Researcher: The target is a DUF2383 domain-containing protein from Cytophagales. Its site is a largely hydrophobic helical stretch and the loop that follows, and the binder is a 94-residue minibinder.

Target sequence: MTHSREISHLNTLVSLHYDRIACYAQATDLLTPVAKGLDAAPFFAQLAQGCLHAVRELTAEIKRLGGVPAAAQTLGGKTLLLWMEVQTAVSGNALQTIMGSCLRMNRMAVRGYERAMGSQAAFSDTVRQQLLDQKIGLEATSTLIQTYKDLQRSYLVSEQV

Starting binder: ESEEKRRKLAEMVAELHRSFLEVFSGLEELAEERGISVSELVRIVSRKLRRFVEDLRKELEEKGFDPEPIEEFYEAMERYLEEVEREHERRRRR

A model of the two together, with the target as the first chain:
């Protein structure tokens, strides 16, 4: 009631993390047959654990405010996963396609944090710091995804010669 | 209650419509990059879209939502895919 704006923003963030988790699961399935050097499954599992940590923090605040935590992805995220399937079905470069989709999903989440923190929602200083820390973690994850992509590309080029 | 569910579903469908058009705006570019016909790509998308809609419809029905707006979304997206194919063919014939 008085917290409906806060709960809505926090639930959107929860759903965006579920989008990321689903993307990482699909990326694991699609990359496992082709990845070289650094295994896809443990890499994406680590990223998914980061999402789950953020979800736990967000869920705790949603419950404290009297809300019901979201349990589902965003529709935008589901649509992106559909597009990822299409791209992969016709792409000769699965690595680029899949990693690009993960980065795009991550950017959607970052924009969600920016909207929540830039809104008129009445978050406490503690929650605002929590949101900022989670956003910083998302930006660090984008770097890890880019690094993983670059290592995989370097490995594939090395094998061609 | 019932009105709230109907309003919530309408918002969901509007978001889904926007997301689809934004994400799938690159269909012709993708076909060109991969060297496949736009018609072949549209067939692939249509098949995957059908599965996507079937899964979403089922989920919504289980939650007590009226599935008709999802059917309308599906028909609208199929028309969009046909338009993409038709516009591409028109440009080729000029």
């Amino acid at each position: 009631m008085t917290h409906s704006r806060e709960i809505s923003h926090l639930n959107t963030l929860v759903s965006l993390h579920y989008d990321r988790i689903a993307c990482y699961a699909q990326a694991t399935d699609l990359l496992t047959p082709v990845a070289k050097g650094l295994d896809a499954a443990p890499f994406f599992a680590q990223l998914a654990q980061g999402c789950l940590h953020a979800v736990r923090e967000l869920t705790a605040e949603i419950k404290r405010l009297g809300g019901v935590p979201a349990a589902a992805q965003t529709l935008g995220g589901k649509t992106l996963l559909l597009w990822m399937e299409v791209q992969t079905a016709v792409s000769g470069n699965a690595l680029q396609t899949i990693m690009g989709s993960c980065l795009r999903m991550n950017r959607m989440a970052v924009r969600g944090y920016e909207r929540a923190m830039g809104s008129q929602a009445a978050f406490s200083d503690t929650v605002r710091q929590q949101l900022l820390d989670q956003k910083i973690g998302l930006e660090a994850t984008s770097t890890l995804i880019q690094t993983y992509k670059d290592l995989q590309r370097s490995y594939l080029v090395s094998e061609q010669v | 209650e019932s009105e709230e569910k109907r309003r919530k579903l309408a918002e969901m469908v509007a978001e889904l419509h926007r997301s689809f058009l934004e994400v799938f705006s690159g269909l012709e570019e993708l076909a060109e990059e991969r060297g496949i016909s736009v018609s072949e790509l549209v067939r692939i998308v249509s098949r995957k879209l059908r599965r996507f809609v079937e899964d979403l419809r089922k989920e919504l029905e289980e939650k007590g939502f009226d599935p008709e707006p999802i059917e309308e979304f599906y028909e609208a997206m199929e028309r969009y895919l046909e338009e993409v194919e038709r516009e591409h063919e028109r440009r080729r014939r000029r």

How do they meet?

Modeller: Every structure and binding effect here is computed, not measured. The binder's first helix runs along target L75, T79, W83 and V90, while its second covers target K78, L82, E85 and V86.

Researcher: The first candidate makes binder edits F20L, L30V, R34Y and F52L. F20 grazes target T79 and L82, L30 contacts W83, Q87 and V90, R34 meets V90 and S91, and F52 covers K78 and L82. What happens?

Modeller: It is predicted to impair binding severely, and no reliable pose emerges. Shrinking three hydrophobic side chains may leave gaps, though no single edit can be blamed.

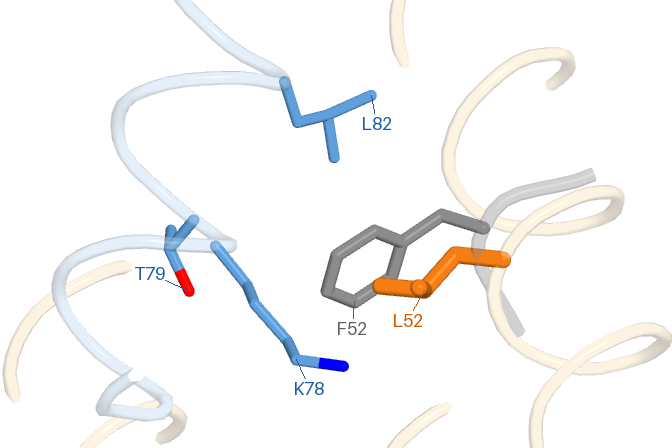
F52L is overlaid on the earlier pose near target K78, T79 and L82, with the old side chain gray, the new one orange and target residues blue. Throughout, dashed lines are the polar contacts of just the one model drawn; the text follows the consensus of the predictions, so the two can differ.

Researcher: What about E15D, L16A, L27Q and L30M? Binder E15 and L16 touch target L75, while L27 and L30 share W83.

Modeller: This comes out far behind in the prediction, without a dependable placement. Alanine and glutamine probably give L75 and W83 poorer nonpolar cover than leucine does.

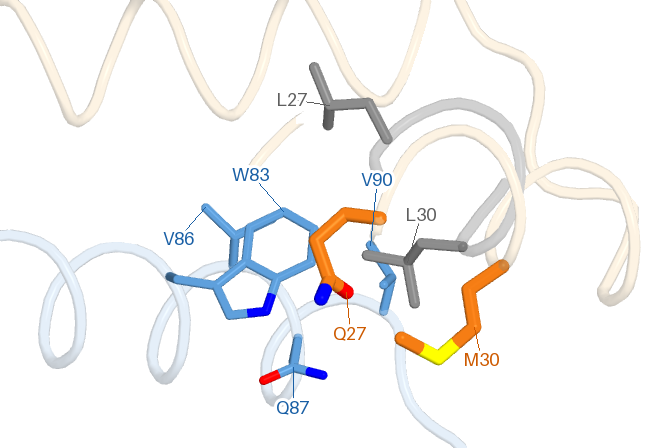
L30M and L27Q are overlaid on the earlier pose beside target W83, V86, Q87 and V90.

Researcher: And V23I, F24I, R34Q and K48A? Binder V23 and F24 contact target W83, R34 hydrogen-bonds to V90's backbone, and K48 forms a salt bridge with E85.

Modeller: Together they are predicted to diminish binding greatly. Binder Q34 bonds to target G92's backbone and I44 reaches V90, but I23 keeps only W83, I24 has no stable contact, and the salt bridge disappears. Those losses likely outweigh the gains.

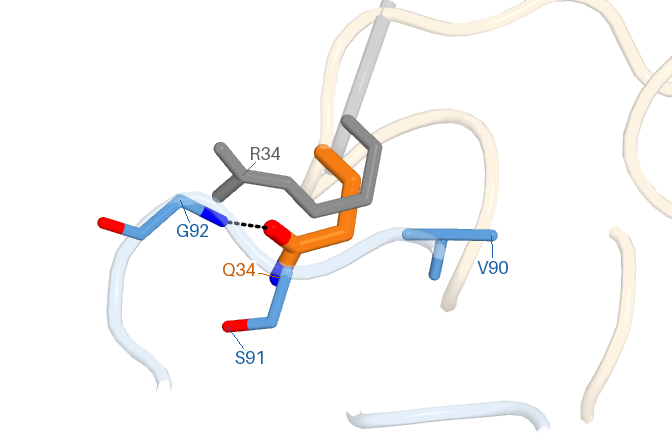
R34Q is shown with target V90, S91 and G92.

Researcher: Take M12V, V23Y, L30N and R34M. Binder M12 rests on target L75, V23 on T79, L80 and W83, and both L30 and R34 on V90.

Modeller: The set is predicted to be strongly deleterious. The binder sits differently, with V12 on target G76 and T79, and Y23 bonding to V90's backbone. Tyrosine may be too bulky for valine's place.

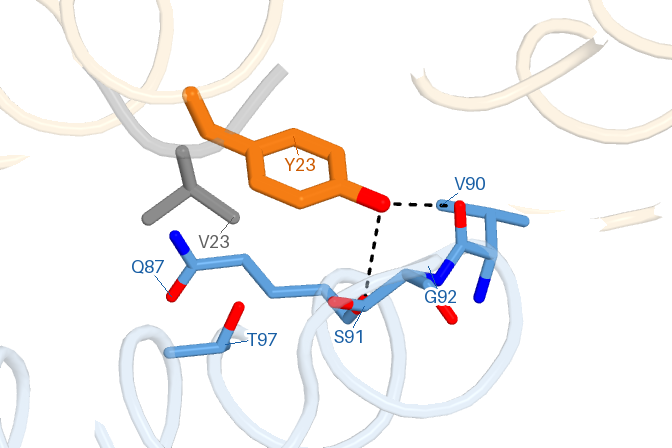
V23Y is shown near target Q87, V90 and S91, with the old binder overlaid on the new pose.

Researcher: How do V23L, F24I, R34E and S46K fare? Binder V23 and R34 have the contacts just described, F24 lies against target L82 and W83, and S46 has no regular partner.

Modeller: They come out behind in the prediction. Binder L23 keeps valine's partners, E34 bonds to target G92's backbone, and K46 stays unengaged. I24 loses the ring's contacts, a plausible cause.

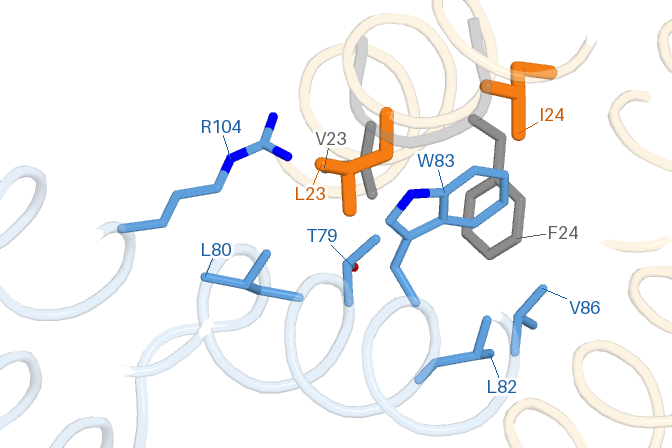
V23L and F24I are shown with target T79, L80, L82 and W83.

Researcher: What if only V23I and F24I are made, where the old residues together cover target T79, L80, L82 and W83?

Modeller: The pair is predicted to impair binding. The pose changes, putting binder I23 on target V90 and leaving I24 without a lasting contact. Isoleucine, branched near the backbone, may be a poor substitute for the flat ring, although the two edits are not separated.

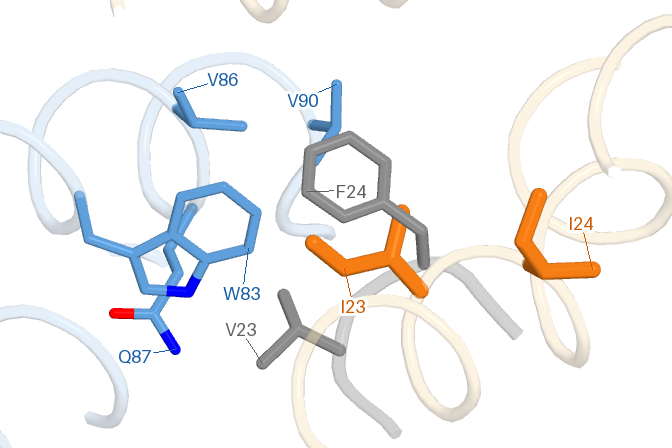
V23I and F24I appear near target W83, V86 and V90, with the old binder overlaid on the new pose.

Researcher: Consider R34Q and V45T. Binder R34 bonds to target V90's backbone, and V45 sits against V86.

Modeller: These are predicted to improve binding, and both carry forward into the best design so far. Binder Q34 still contacts target V90 and S91 but bonds to G92's backbone, while the valine-sized T45 retains V86. A shorter, neutral amide may suit this loop, though either edit could be responsible.

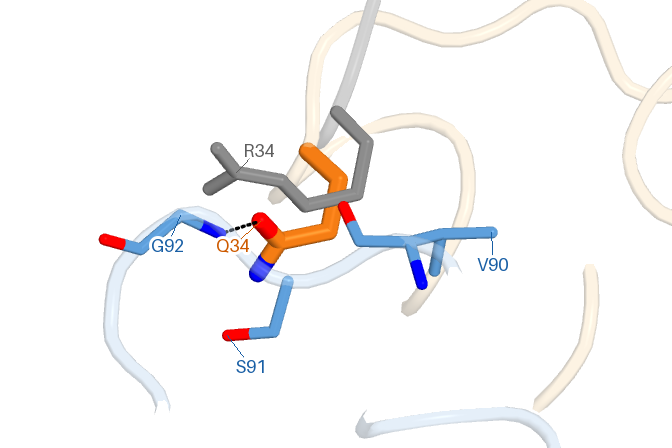
R34Q is shown beside target V90, S91 and G92.

Researcher: From that design, what do M12L, I36T, K48L and L49V do? Binder M12 touches target L75, I36 touches V90, K48 meets E85 and V86, and L49 skims L82.

Modeller: They are predicted to diminish binding. Both new leucines keep the old partners, but binder T36 hardly reaches target V90, and E59 loses its salt bridge to target K78. Those two losses could explain it.

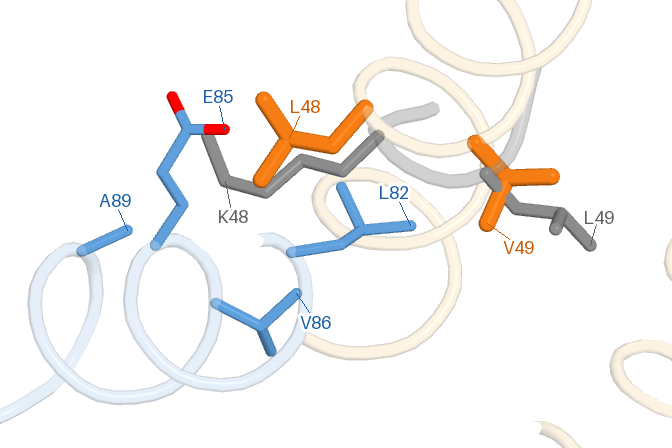
K48L and L49V are shown with target L82, E85, V86 and A89.

Researcher: And F24L, L41M, T45V and K48S? Binder F24 now spans target T79, L82 and W83, L41 meets V90, and T45 and K48 share V86.

Modeller: This candidate falls far behind in the prediction. Binder L24 only brushes target W83, L27 loses it, and S48 trades E85 and V86 for L82. Binder F20 settles onto T79 and L82, but apparently cannot offset the thinner packing elsewhere.

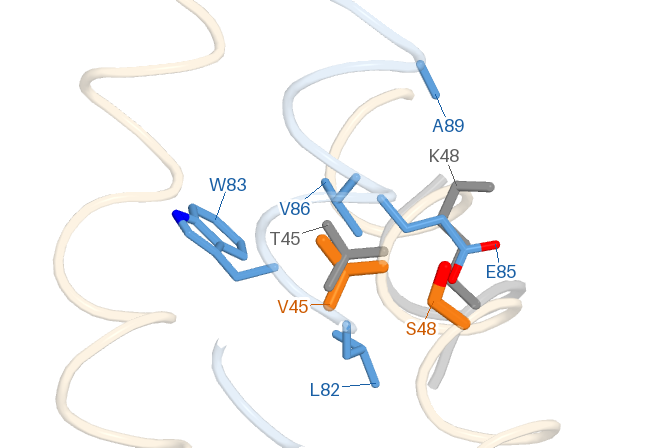
K48S and T45V are shown with target L82, W83, E85 and V86.

Researcher: What of L16I, L30A, K48G and F52M? In order, the old residues contact target L75, the W83 to V90 patch, E85 and V86, and K78 and L82.

Modeller: They are predicted to be highly deleterious, with no trustworthy pose. Alanine and glycine remove packing surface, and glycine may also loosen the binder's second helix.

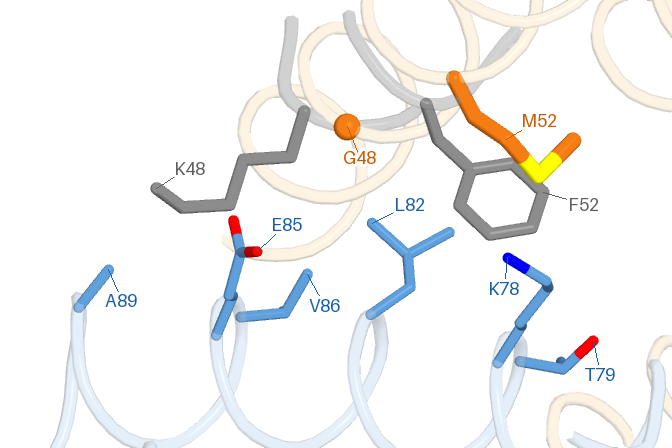
F52M and K48G are overlaid on the earlier pose near target K78, L82, E85 and V86.

Researcher: Next come F20M, L49F, R51K and L56F. Binder F20 grazes target T79 and L82, L49 grazes L82, and neither R51 nor L56 holds a contact.

Modeller: This is predicted to boost binding, and all four edits join the best design so far. Binder M20 fits against target T79 and L82, F49 against L82, and F56 against L75, while K51 stays unengaged. Binder S19 gains a hydrogen bond to T79, although V23 loses L80 and F24 loses L82 and W83. Flexible methionine and two larger rings plausibly fill spare room, but their contributions cannot be separated.

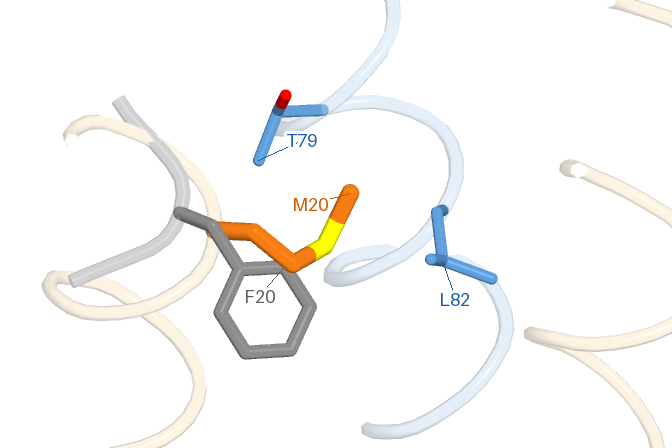
F20M is shown with target T79 and L82.

Researcher: Building on that, how about M12V, V23L, L30F and F49L? Binder M12 meets target L75, V23 meets T79 and W83, L30 covers W83, Q87 and V90, and F49 meets L82.

Modeller: The edits are predicted to impair binding sharply. Binder V12 and F30 keep the old partners, but L23 swaps target T79 for L80, and L49 scarcely reaches L82. Binder S19 loses its hydrogen bond, and Q34 its V90 contact. A looser fit around target T79 and L82 is a likely reason.

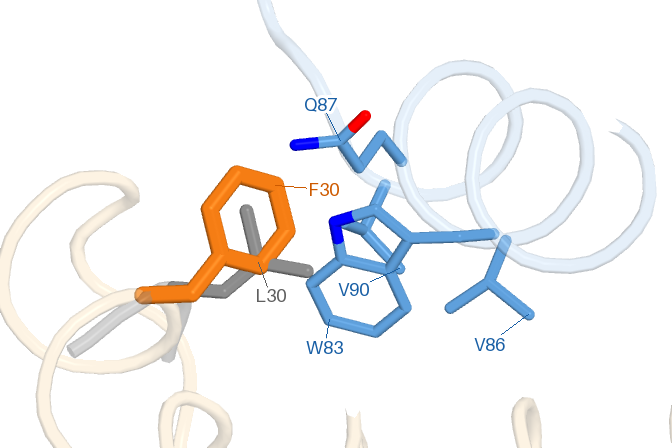
L30F is shown with target W83, V86, Q87 and V90.

Researcher: What follows from E15K, V23I, L27N and T45I? Binder E15 touches target L75, V23 and L27 share W83, and T45 touches V86.

Modeller: The candidate comes out far behind in the prediction, and its placement is uncertain. Short, polar asparagine may be a poor neighbor for the tryptophan ring, but there are no contacts to confirm that.

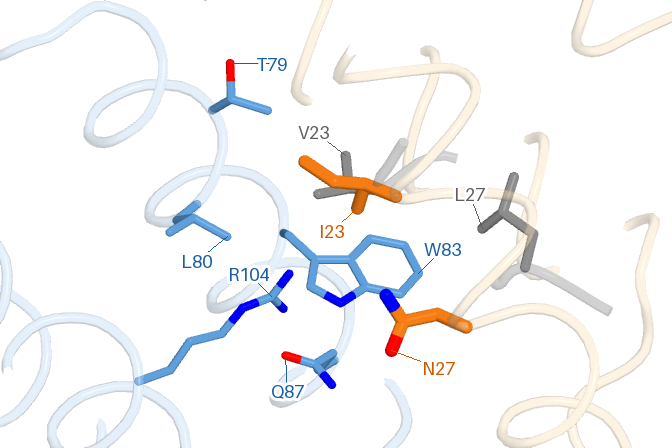
V23I and L27N are overlaid on the earlier pose near target T79, L80, W83 and Q87.

Researcher: And L16G, L27I, L30Y and I36K? Binder L16 lies on target L75, L27 and L30 on W83, and I36 on V90.

Modeller: These are predicted to diminish binding greatly, leaving no convincing pose. Glycine may uncover target L75, while tyrosine and lysine could bring unwelcome bulk and charge near V90.

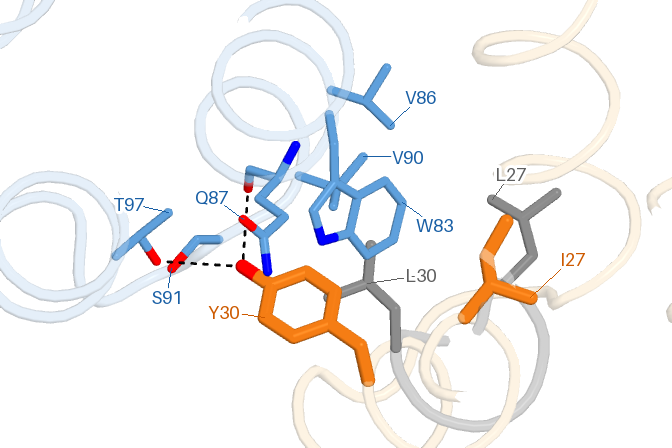
L30Y and L27I are shown with target W83, V86, Q87 and V90.

Researcher: What about L16Y, L41I, F52V and F56N? Binder L16 and F56 share target L75, L41 meets V90, and F52 covers K78 and L82.

Modeller: They are predicted to be severely deleterious, again without a reliable pose. Replacing two rings with small side chains probably strips packing from the binder's second helix.

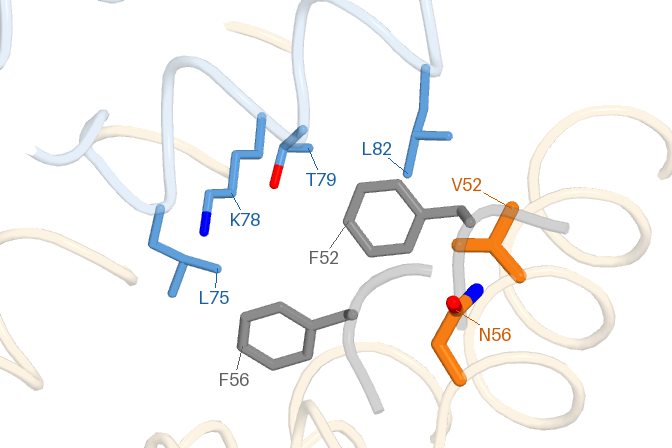
F52V and F56N are shown with target L75, K78, T79 and L82.

Researcher: Which design is best overall?

Modeller: The one carrying F20M, R34Q, V45T, L49F, R51K and L56F. It comes out ahead of the start in the prediction, with a confidently modelled interface.

Final binder: ESEEKRRKLAEMVAELHRSMLEVFSGLEELAEEQGISVSELVRITSRKFRKFVEDFRKELEEKGFDPEPIEEFYEAMERYLEEVEREHERRRRR

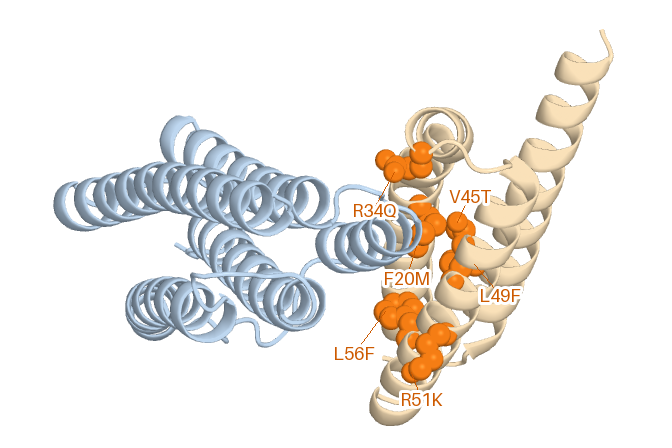
The final complex shows the target in pale blue and the binder in pale orange, with side chains that differ from the start as orange spheres.

Researcher: So what does this target want from a binder?

Modeller: The predictions favor continuous hydrophobic cover along its helix. Binder M12, L16 and F56 surround target L75. Flexible M20 and aromatic F49 and F52 cover target L82, aliphatic V23, L27 and L30 line target W83, and L30, I36 and L41 enclose target V90.

Around that core, they favor matched polar partners: binder S19 with target T79, Q34 with target G92's backbone, and salt bridges from binder K48 and E59 to target E85 and K78. Compact T45 sits against target V86.

They disfavor shrinking the binder's core side chains or making them polar, putting glycine in its helices, and enlarging V23. Every candidate replacing F24 or K48 also falls behind, although F24 has no firm target contact in the final model. Since all edits come in groups, these preferences are better supported for combinations than for any single position.